A phenylalanine on an exposed strand marks this site on the ribonuclease P protein component, amid other hydrophobic side chains and bordered by lysines and aspartates.

The target sequence is MLPKKNRLTKKNDFDRVFKKGISVFDYILGIKILKNNLPDSRFGIIVSNKISKKANERNKIKRQIRECLKKINPKIILPIDCVIITLAPIKNSKFIEMEKTIKVVFNRLNNKIKIQ

The starting design, a helical minibinder of 70 residues, is SEFEGMREFVFEAEATGNLILIPYAEVLVEFIREEAEEEGDESGKEELAYGEAWYLEKAAEIRAREEARQ

Backbone model:
């Protein structure tokens, strides 16, 4: 769904974001972000077995979040590494609710980093 | 292997007493366990089992303290 250049996949990169990144939290998901020195932003999405033991449900949640990220990514002026952490209530959320939450969370970061 | 930054996040949630951070810590502990299981990292799985028990106890203490604070 997202191009390979926009995927955060390595454990050390996740750890760096968690150690040094800034956070915004909401009740169905939150994010941690850190500026990177790459041409493009990278996104990682955590949907653990605690949220759903059904792989098809976890993959659906990831796909829905990736669709929202496609809309946010062009607005980011300075590339970031971003980890999205989902909570159990997201399992019962509609797509529109996920989209609203992602917009709110990224807007809260506007004052902390340059996001258009 | 270990996610040191994620462990620091769990400790931060304990230190601040912010209840919204407790479910995030719970998800992250489980995610690290899943990663250790997929990689066959038995040392990481044992360490996380101990840390999870500790975390669950601390989360319960924090939750009880915040509920009593009103």

All structures and binding effects here are computed, and only experiments could confirm them. Each trial edits the best design so far, called the reference, and is compared with it.

How does the starting design fare with E4D/L28Q? It becomes inferior by the score. Binder Leu28, in helix 2, rests against target Phe18 and Ile85, while the backbone of Glu4, in helix 1, hydrogen-bonds to target Asp15. The variant cannot be placed reliably. Polar glutamine probably suits the hydrophobic patch poorly, though either edit could be responsible.

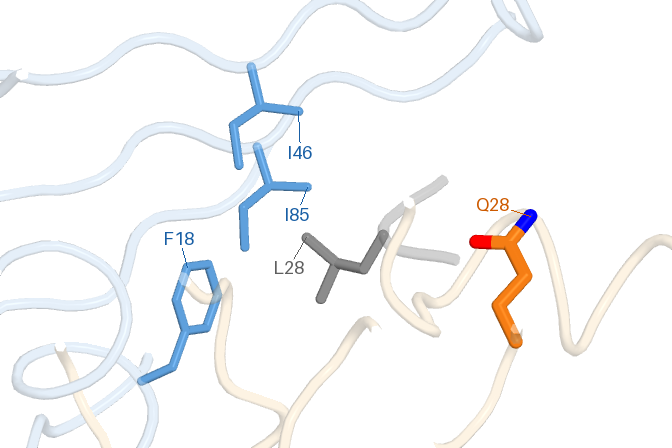
L28Q is overlaid on the earlier pose, with the old side chain gray, the new one orange, and target Phe18, Ile46 and Ile85 blue. In every panel, a dashed line is a polar contact in that particular model; some don't hold up in repeat predictions, and the text doesn't count them.

What does L28R do alone? This trial is inferior by the score, and its binding geometry is uncertain. The likely cost is putting a charge where leucine covered target Phe18 and Ile85, which cannot compensate for stripping away its water.

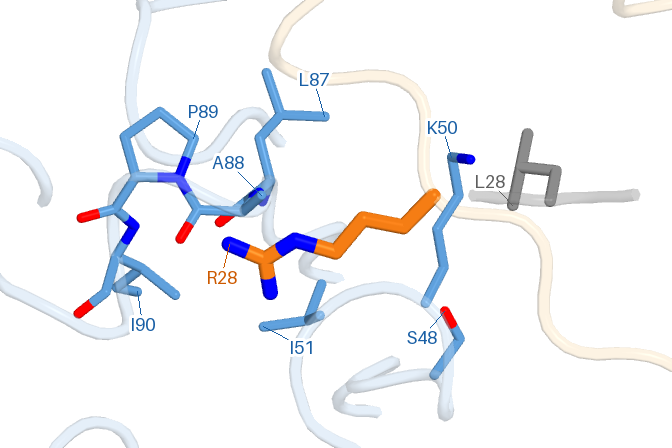
L28R is overlaid on the earlier pose near target Ser48, Lys50 and Leu87.

What follows from shortening an acid in helix 2 with E30D? The variant is superior by the score and becomes the reference. Binder Glu30 simply lay against target Lys50. Aspartate keeps that contact, meets target Ser48 and hydrogen-bonds to the backbone of Asn49, suggesting that the shorter side chain fits this loop better.

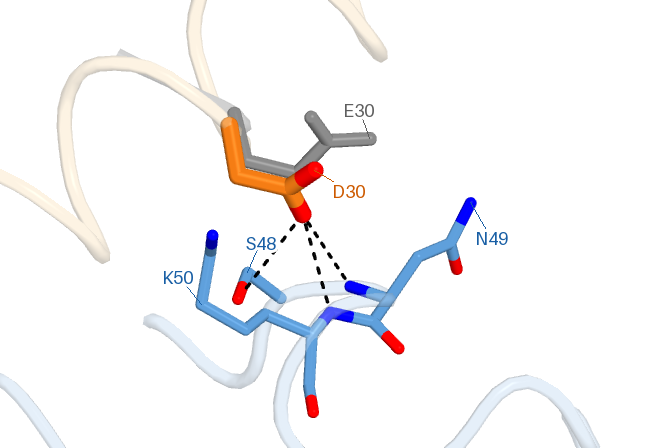
E30D is shown with target Ser48, Asn49 and Lys50.

Where does L21P/L56E rank? It is far inferior by the score. Binder Leu21, in helix 2, touches target Phe25, whereas Leu56, in helix 3, has no lasting target contact. No dependable pose emerges. Proline may disturb both the helix and its packing, but its effect is not isolated.

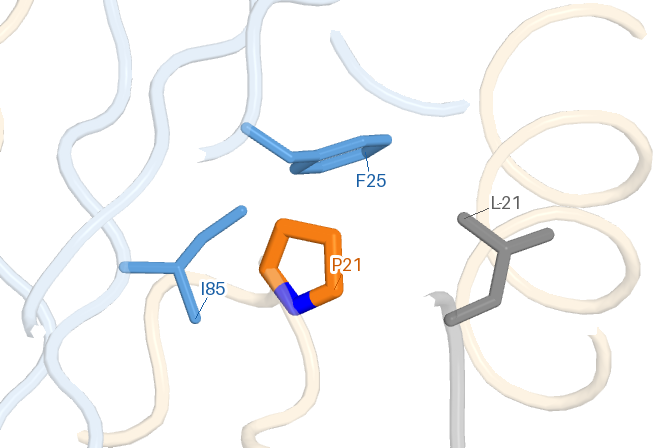
L21P is overlaid on the earlier pose beside target Phe25 and Ile85.

How does Y24F/E34M compare? By the score, it is inferior. Binder Tyr24, in helix 2, nestles among target Phe25, Leu29, Gly30, Ile85 and Leu87, hydrogen-bonding to the backbone of Asp26, Leu29 and Gly30. Binder Glu34 bonds to the backbone of target Asn49. Both edits remove hydrogen-bonding groups, a plausible cost, although the variant's own contacts are uncertain.

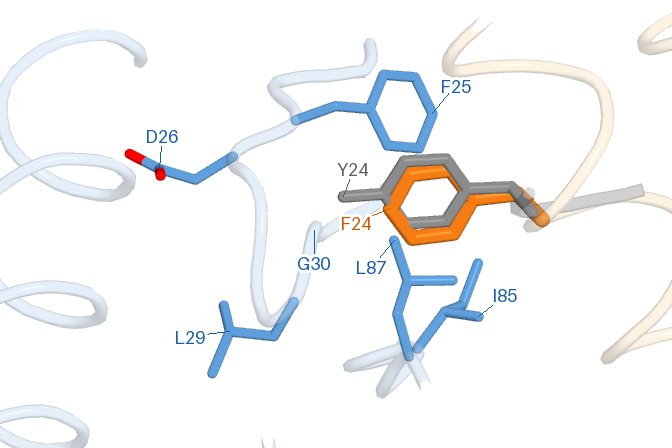
Y24F is shown among target Phe25, Asp26, Leu29, Gly30, Ile85 and Leu87.

What happens with E4R/L28Q? The pair proves far inferior by the score and yields no trustworthy pose. In the reference, binder Glu4 forms a salt bridge with target Lys19. Arginine could turn that attraction into repulsion, while glutamine again offers target Phe18 a polar partner.

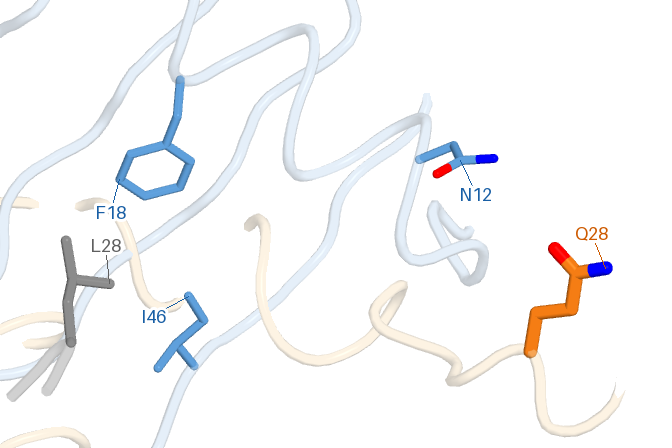
L28Q is overlaid on the earlier pose near target Asn12, Phe18 and Ile46.

What if two glutamates turn hydrophobic, as in E2L/E35I? The result is far superior by the score, and both edits are carried forward. Binder Glu2, in helix 1, formed a salt bridge with target Lys11. Leucine instead lies against target Phe18, its backbone bonding to Asp15. In helix 2, binder Ile35 packs against target Lys11, which glutamate only grazed. The pose shifts, and binder Ser1 gains a backbone bond to target Asp15. Added nonpolar burial may explain the gain, but neither edit can be credited alone.

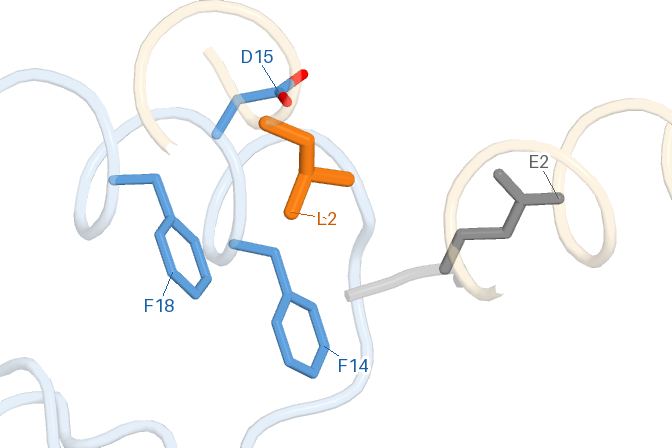
E2L is shown with target Phe14, Asp15 and Phe18, the old binder overlaid on the new pose.

What does S1K do at the binder's N-terminus? It leaves the design far inferior by the score. Serine's backbone bonded to that of target Asp15, which lysine scarcely reaches, and binder Leu2 loses its hold on target Asp15 and Phe18. Even a backbone contact can apparently depend on the side chain attached.

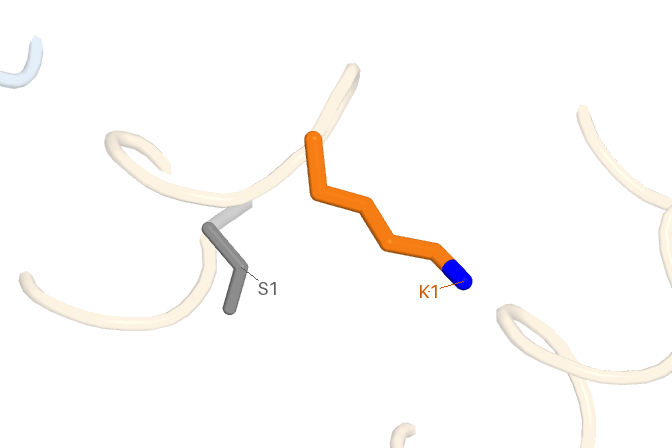
S1K is shown with the old binder overlaid on the new pose.

How does G5V/L28Q fare? This trial is far inferior by the score, with no reliable placement. Binder Gly5, in helix 1, just brushes target Phe18, against which binder Leu28 packs. Valine may crowd that spot as glutamine makes it more polar.

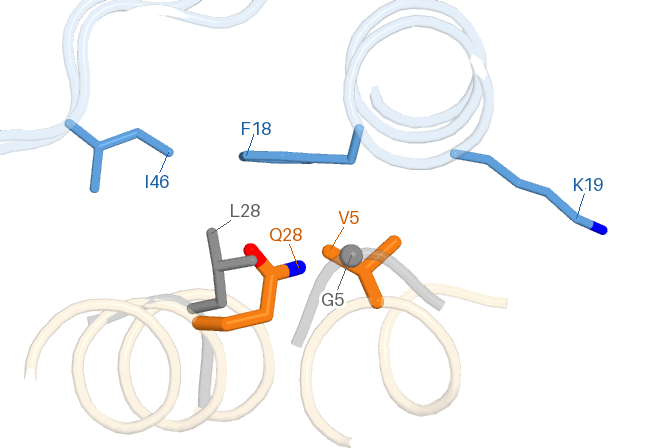
G5V and L28Q are shown with target Phe18, Lys19 and Ile46.

What comes of A25G/E67R, in helices 2 and 3? The design is superior by the score, so both edits join the reference. Neither position holds a steady target contact before or after. Elsewhere, binder Leu2 gains target Phe14, while binder Phe9 loses target Ile85 and binder Glu26 loses its salt bridge to target Lys50. These contacts do not explain the improvement.

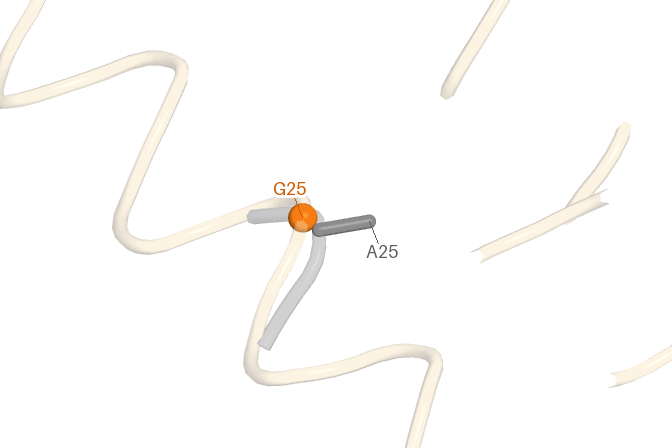
A25G is shown with no target residue close enough to draw.

Where does I20P/L28V stand? By the score, it is far inferior. Binder Ile20, in helix 2, leaned on target Asp26 and Tyr27, and proline gives up both. Binder Val28 still meets target Phe18 and also touches Ile85, but binder Leu2 loses its earlier partners. The contacts cast more suspicion on proline without clearing valine.

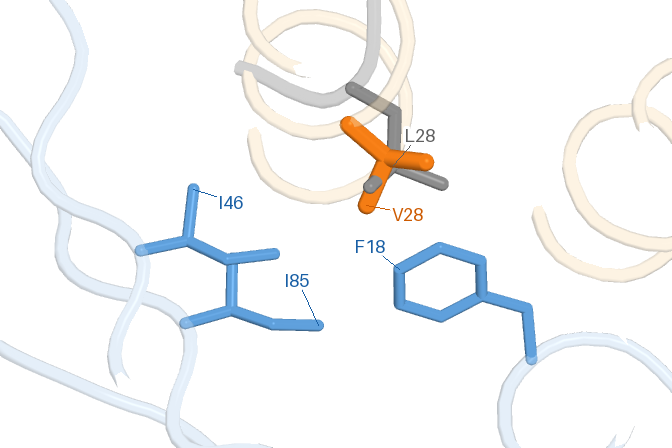
L28V is shown with target Phe18, Ile46 and Ile85.

What is the effect of Y24F/I35Q? The variant is far inferior by the score. Binder Phe24 keeps tyrosine's packing but, lacking the hydroxyl, cannot make its bonds to the target backbone. Binder Gln35 lets go of target Lys11. Either loss could matter, and new hydrogen bonds from binder Glu34 to target Asn49 apparently fail to compensate.

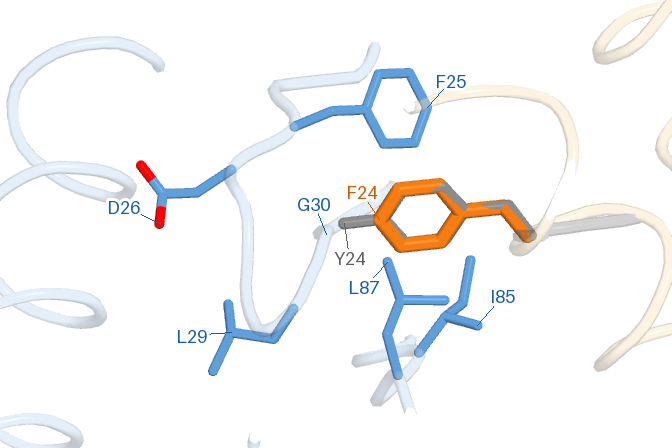
Y24F is shown with target Phe25, Asp26, Leu29, Gly30, Ile85 and Leu87.

And I20R/Y24F? This pair is inferior by the score. Binder Arg20 retains target Tyr27 but not Asp26, and binder Pro23 parts from target Leu87. Phenylalanine again fills tyrosine's place without its hydrogen bonds, which suggests that the ring alone is not enough.

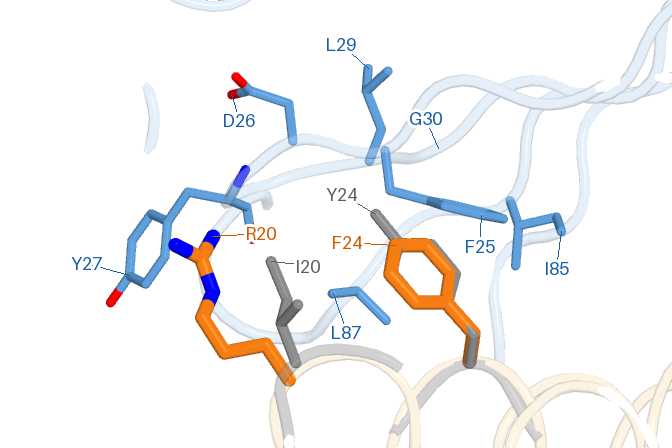
I20R and Y24F are shown near target Phe25, Asp26, Tyr27 and Leu87.

How does P23N/F31Y, in helix 2, turn out? It is far inferior by the score. Binder Asn23 still touches target Leu87, and binder Tyr31 keeps target Phe14 and Ile46. Both edits bring polar groups to nonpolar partners, which may be costly even when contact persists. Binder Val27 and Asp30 also lose, respectively, packing and a hydrogen bond with target Ser48.

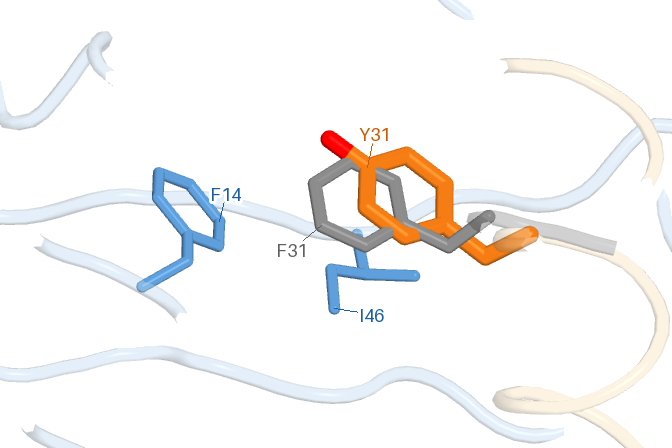
F31Y is shown with target Phe14 and Ile46.

What does Y24S/V27I bring? The design is far inferior by the score, and its pose is unresolved. Serine has a hydroxyl but is probably too short to reach tyrosine's backbone partners or replace its ring. Isoleucine also adds bulk where binder Val27 fits against target Ser48 and Ile85.

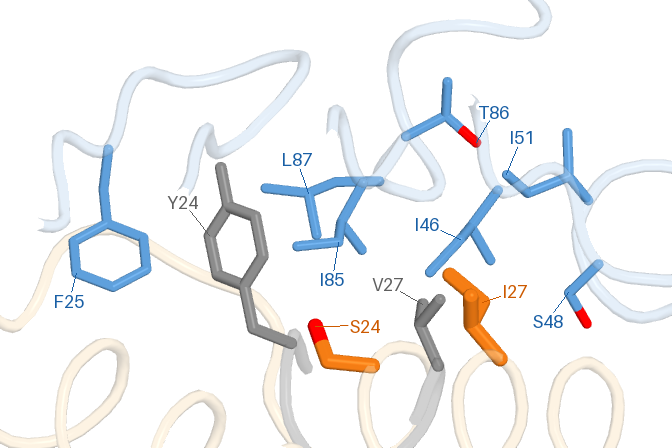
Y24S and V27I are shown near target Phe25, Ser48, Ile85 and Leu87.

How does L2I/Y24F compare with the reference? It comes out far inferior by the score. Binder Ile2 preserves leucine's contacts and adds packing against target Asp15, while binder Phe24 again lacks the bonds to target Asp26, Leu29 and Gly30. The missing hydroxyl is the likelier cause, though Y24F is not tested alone.

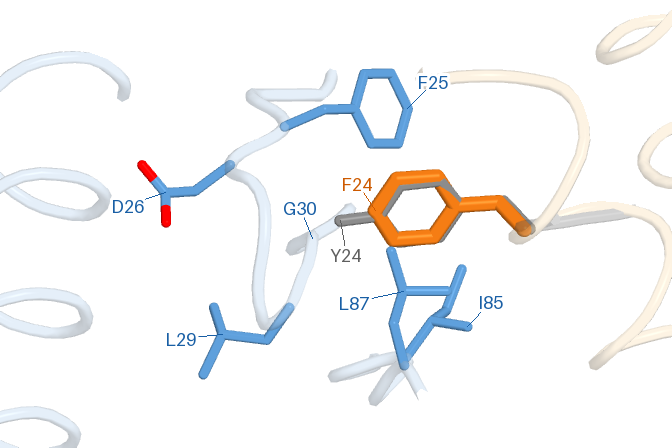
Y24F is shown beside target Phe25, Asp26, Leu29, Gly30, Ile85 and Leu87.

What results from E4H/I35D? This trial is far inferior by the score and gives no credible pose. Binder Glu4 only skims target Lys19, whereas binder Ile35 sits against target Lys11. An acid might seem a natural partner for lysine, but isoleucine may be using its hydrocarbon stem. Histidine's share is unknown.

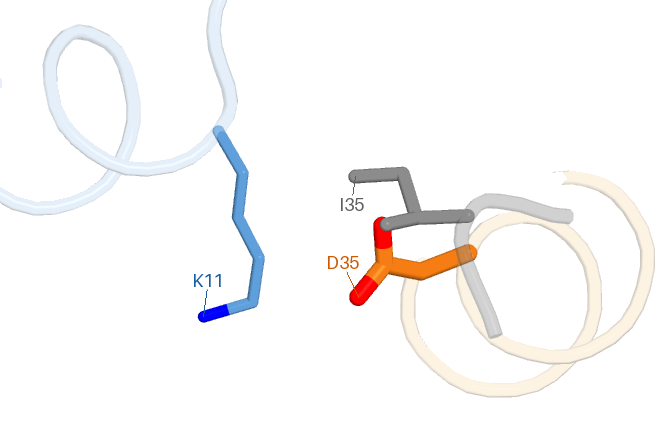
I35D is overlaid on the earlier pose beside target Lys11.

What does Y50K do in helix 3? It is about level by the score, and the reference stays. Neither tyrosine nor lysine keeps contact with the target, which plausibly explains the indifference.

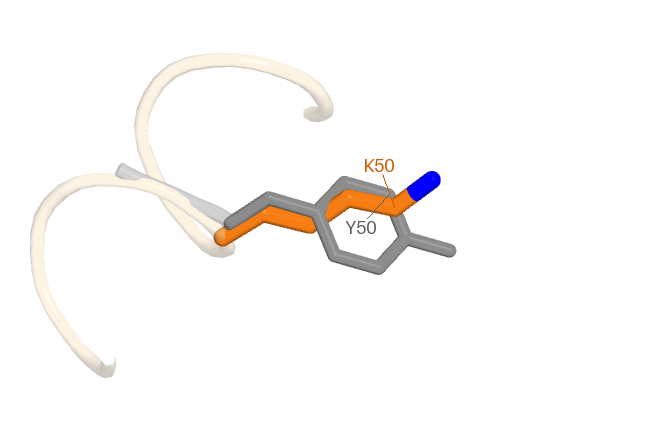
Y50K is shown with no target residue close enough to draw.

The best design overall carries E2L/A25G/E30D/E35I/E67R. It is far superior to the start by the score, and its interface is predicted with confidence.

Its sequence is SLFEGMREFVFEAEATGNLILIPYGEVLVDFIREIAEEEGDESGKEELAYGEAWYLEKAAEIRARERARQ

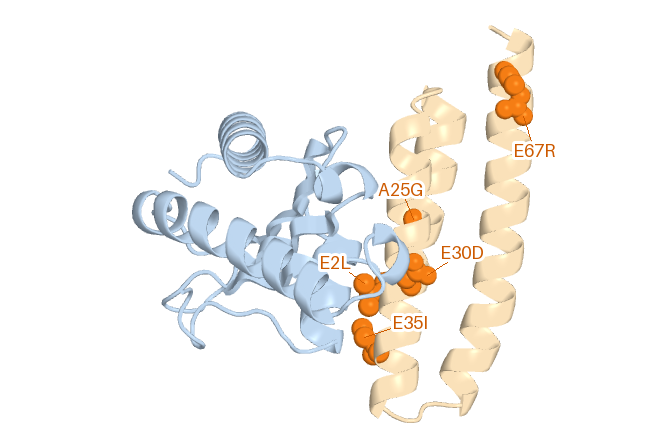
The final complex shows the target in pale blue and the binder in pale orange, with side chains that differ from the start as orange spheres.

The predictions favor an interface built on binder helix 2 around Tyr24, whose ring packs against the target's strands while its hydroxyl bonds to the backbone. They favor nonpolar binder residues around it: Ile20 on target Tyr27, Leu21 on target Phe25, Pro23 on target Leu87, Val27 on target Ile85, Leu28 on target Phe18, and Phe31 on target Phe14 and Ile46. At the edges, they prefer a short acid at binder position 30 for target Ser48 and Lys50, isoleucine at 35 for target Lys11, and serine then leucine at the N-terminus for target Asp15 and Phe18.

Single edits argue against arginine at binder position 28 and lysine at 1. Paired edits argue, less directly, against removing the Tyr24 hydroxyl, placing proline at 20 or 21, and adding polar groups at 23, 28, 31 or 35.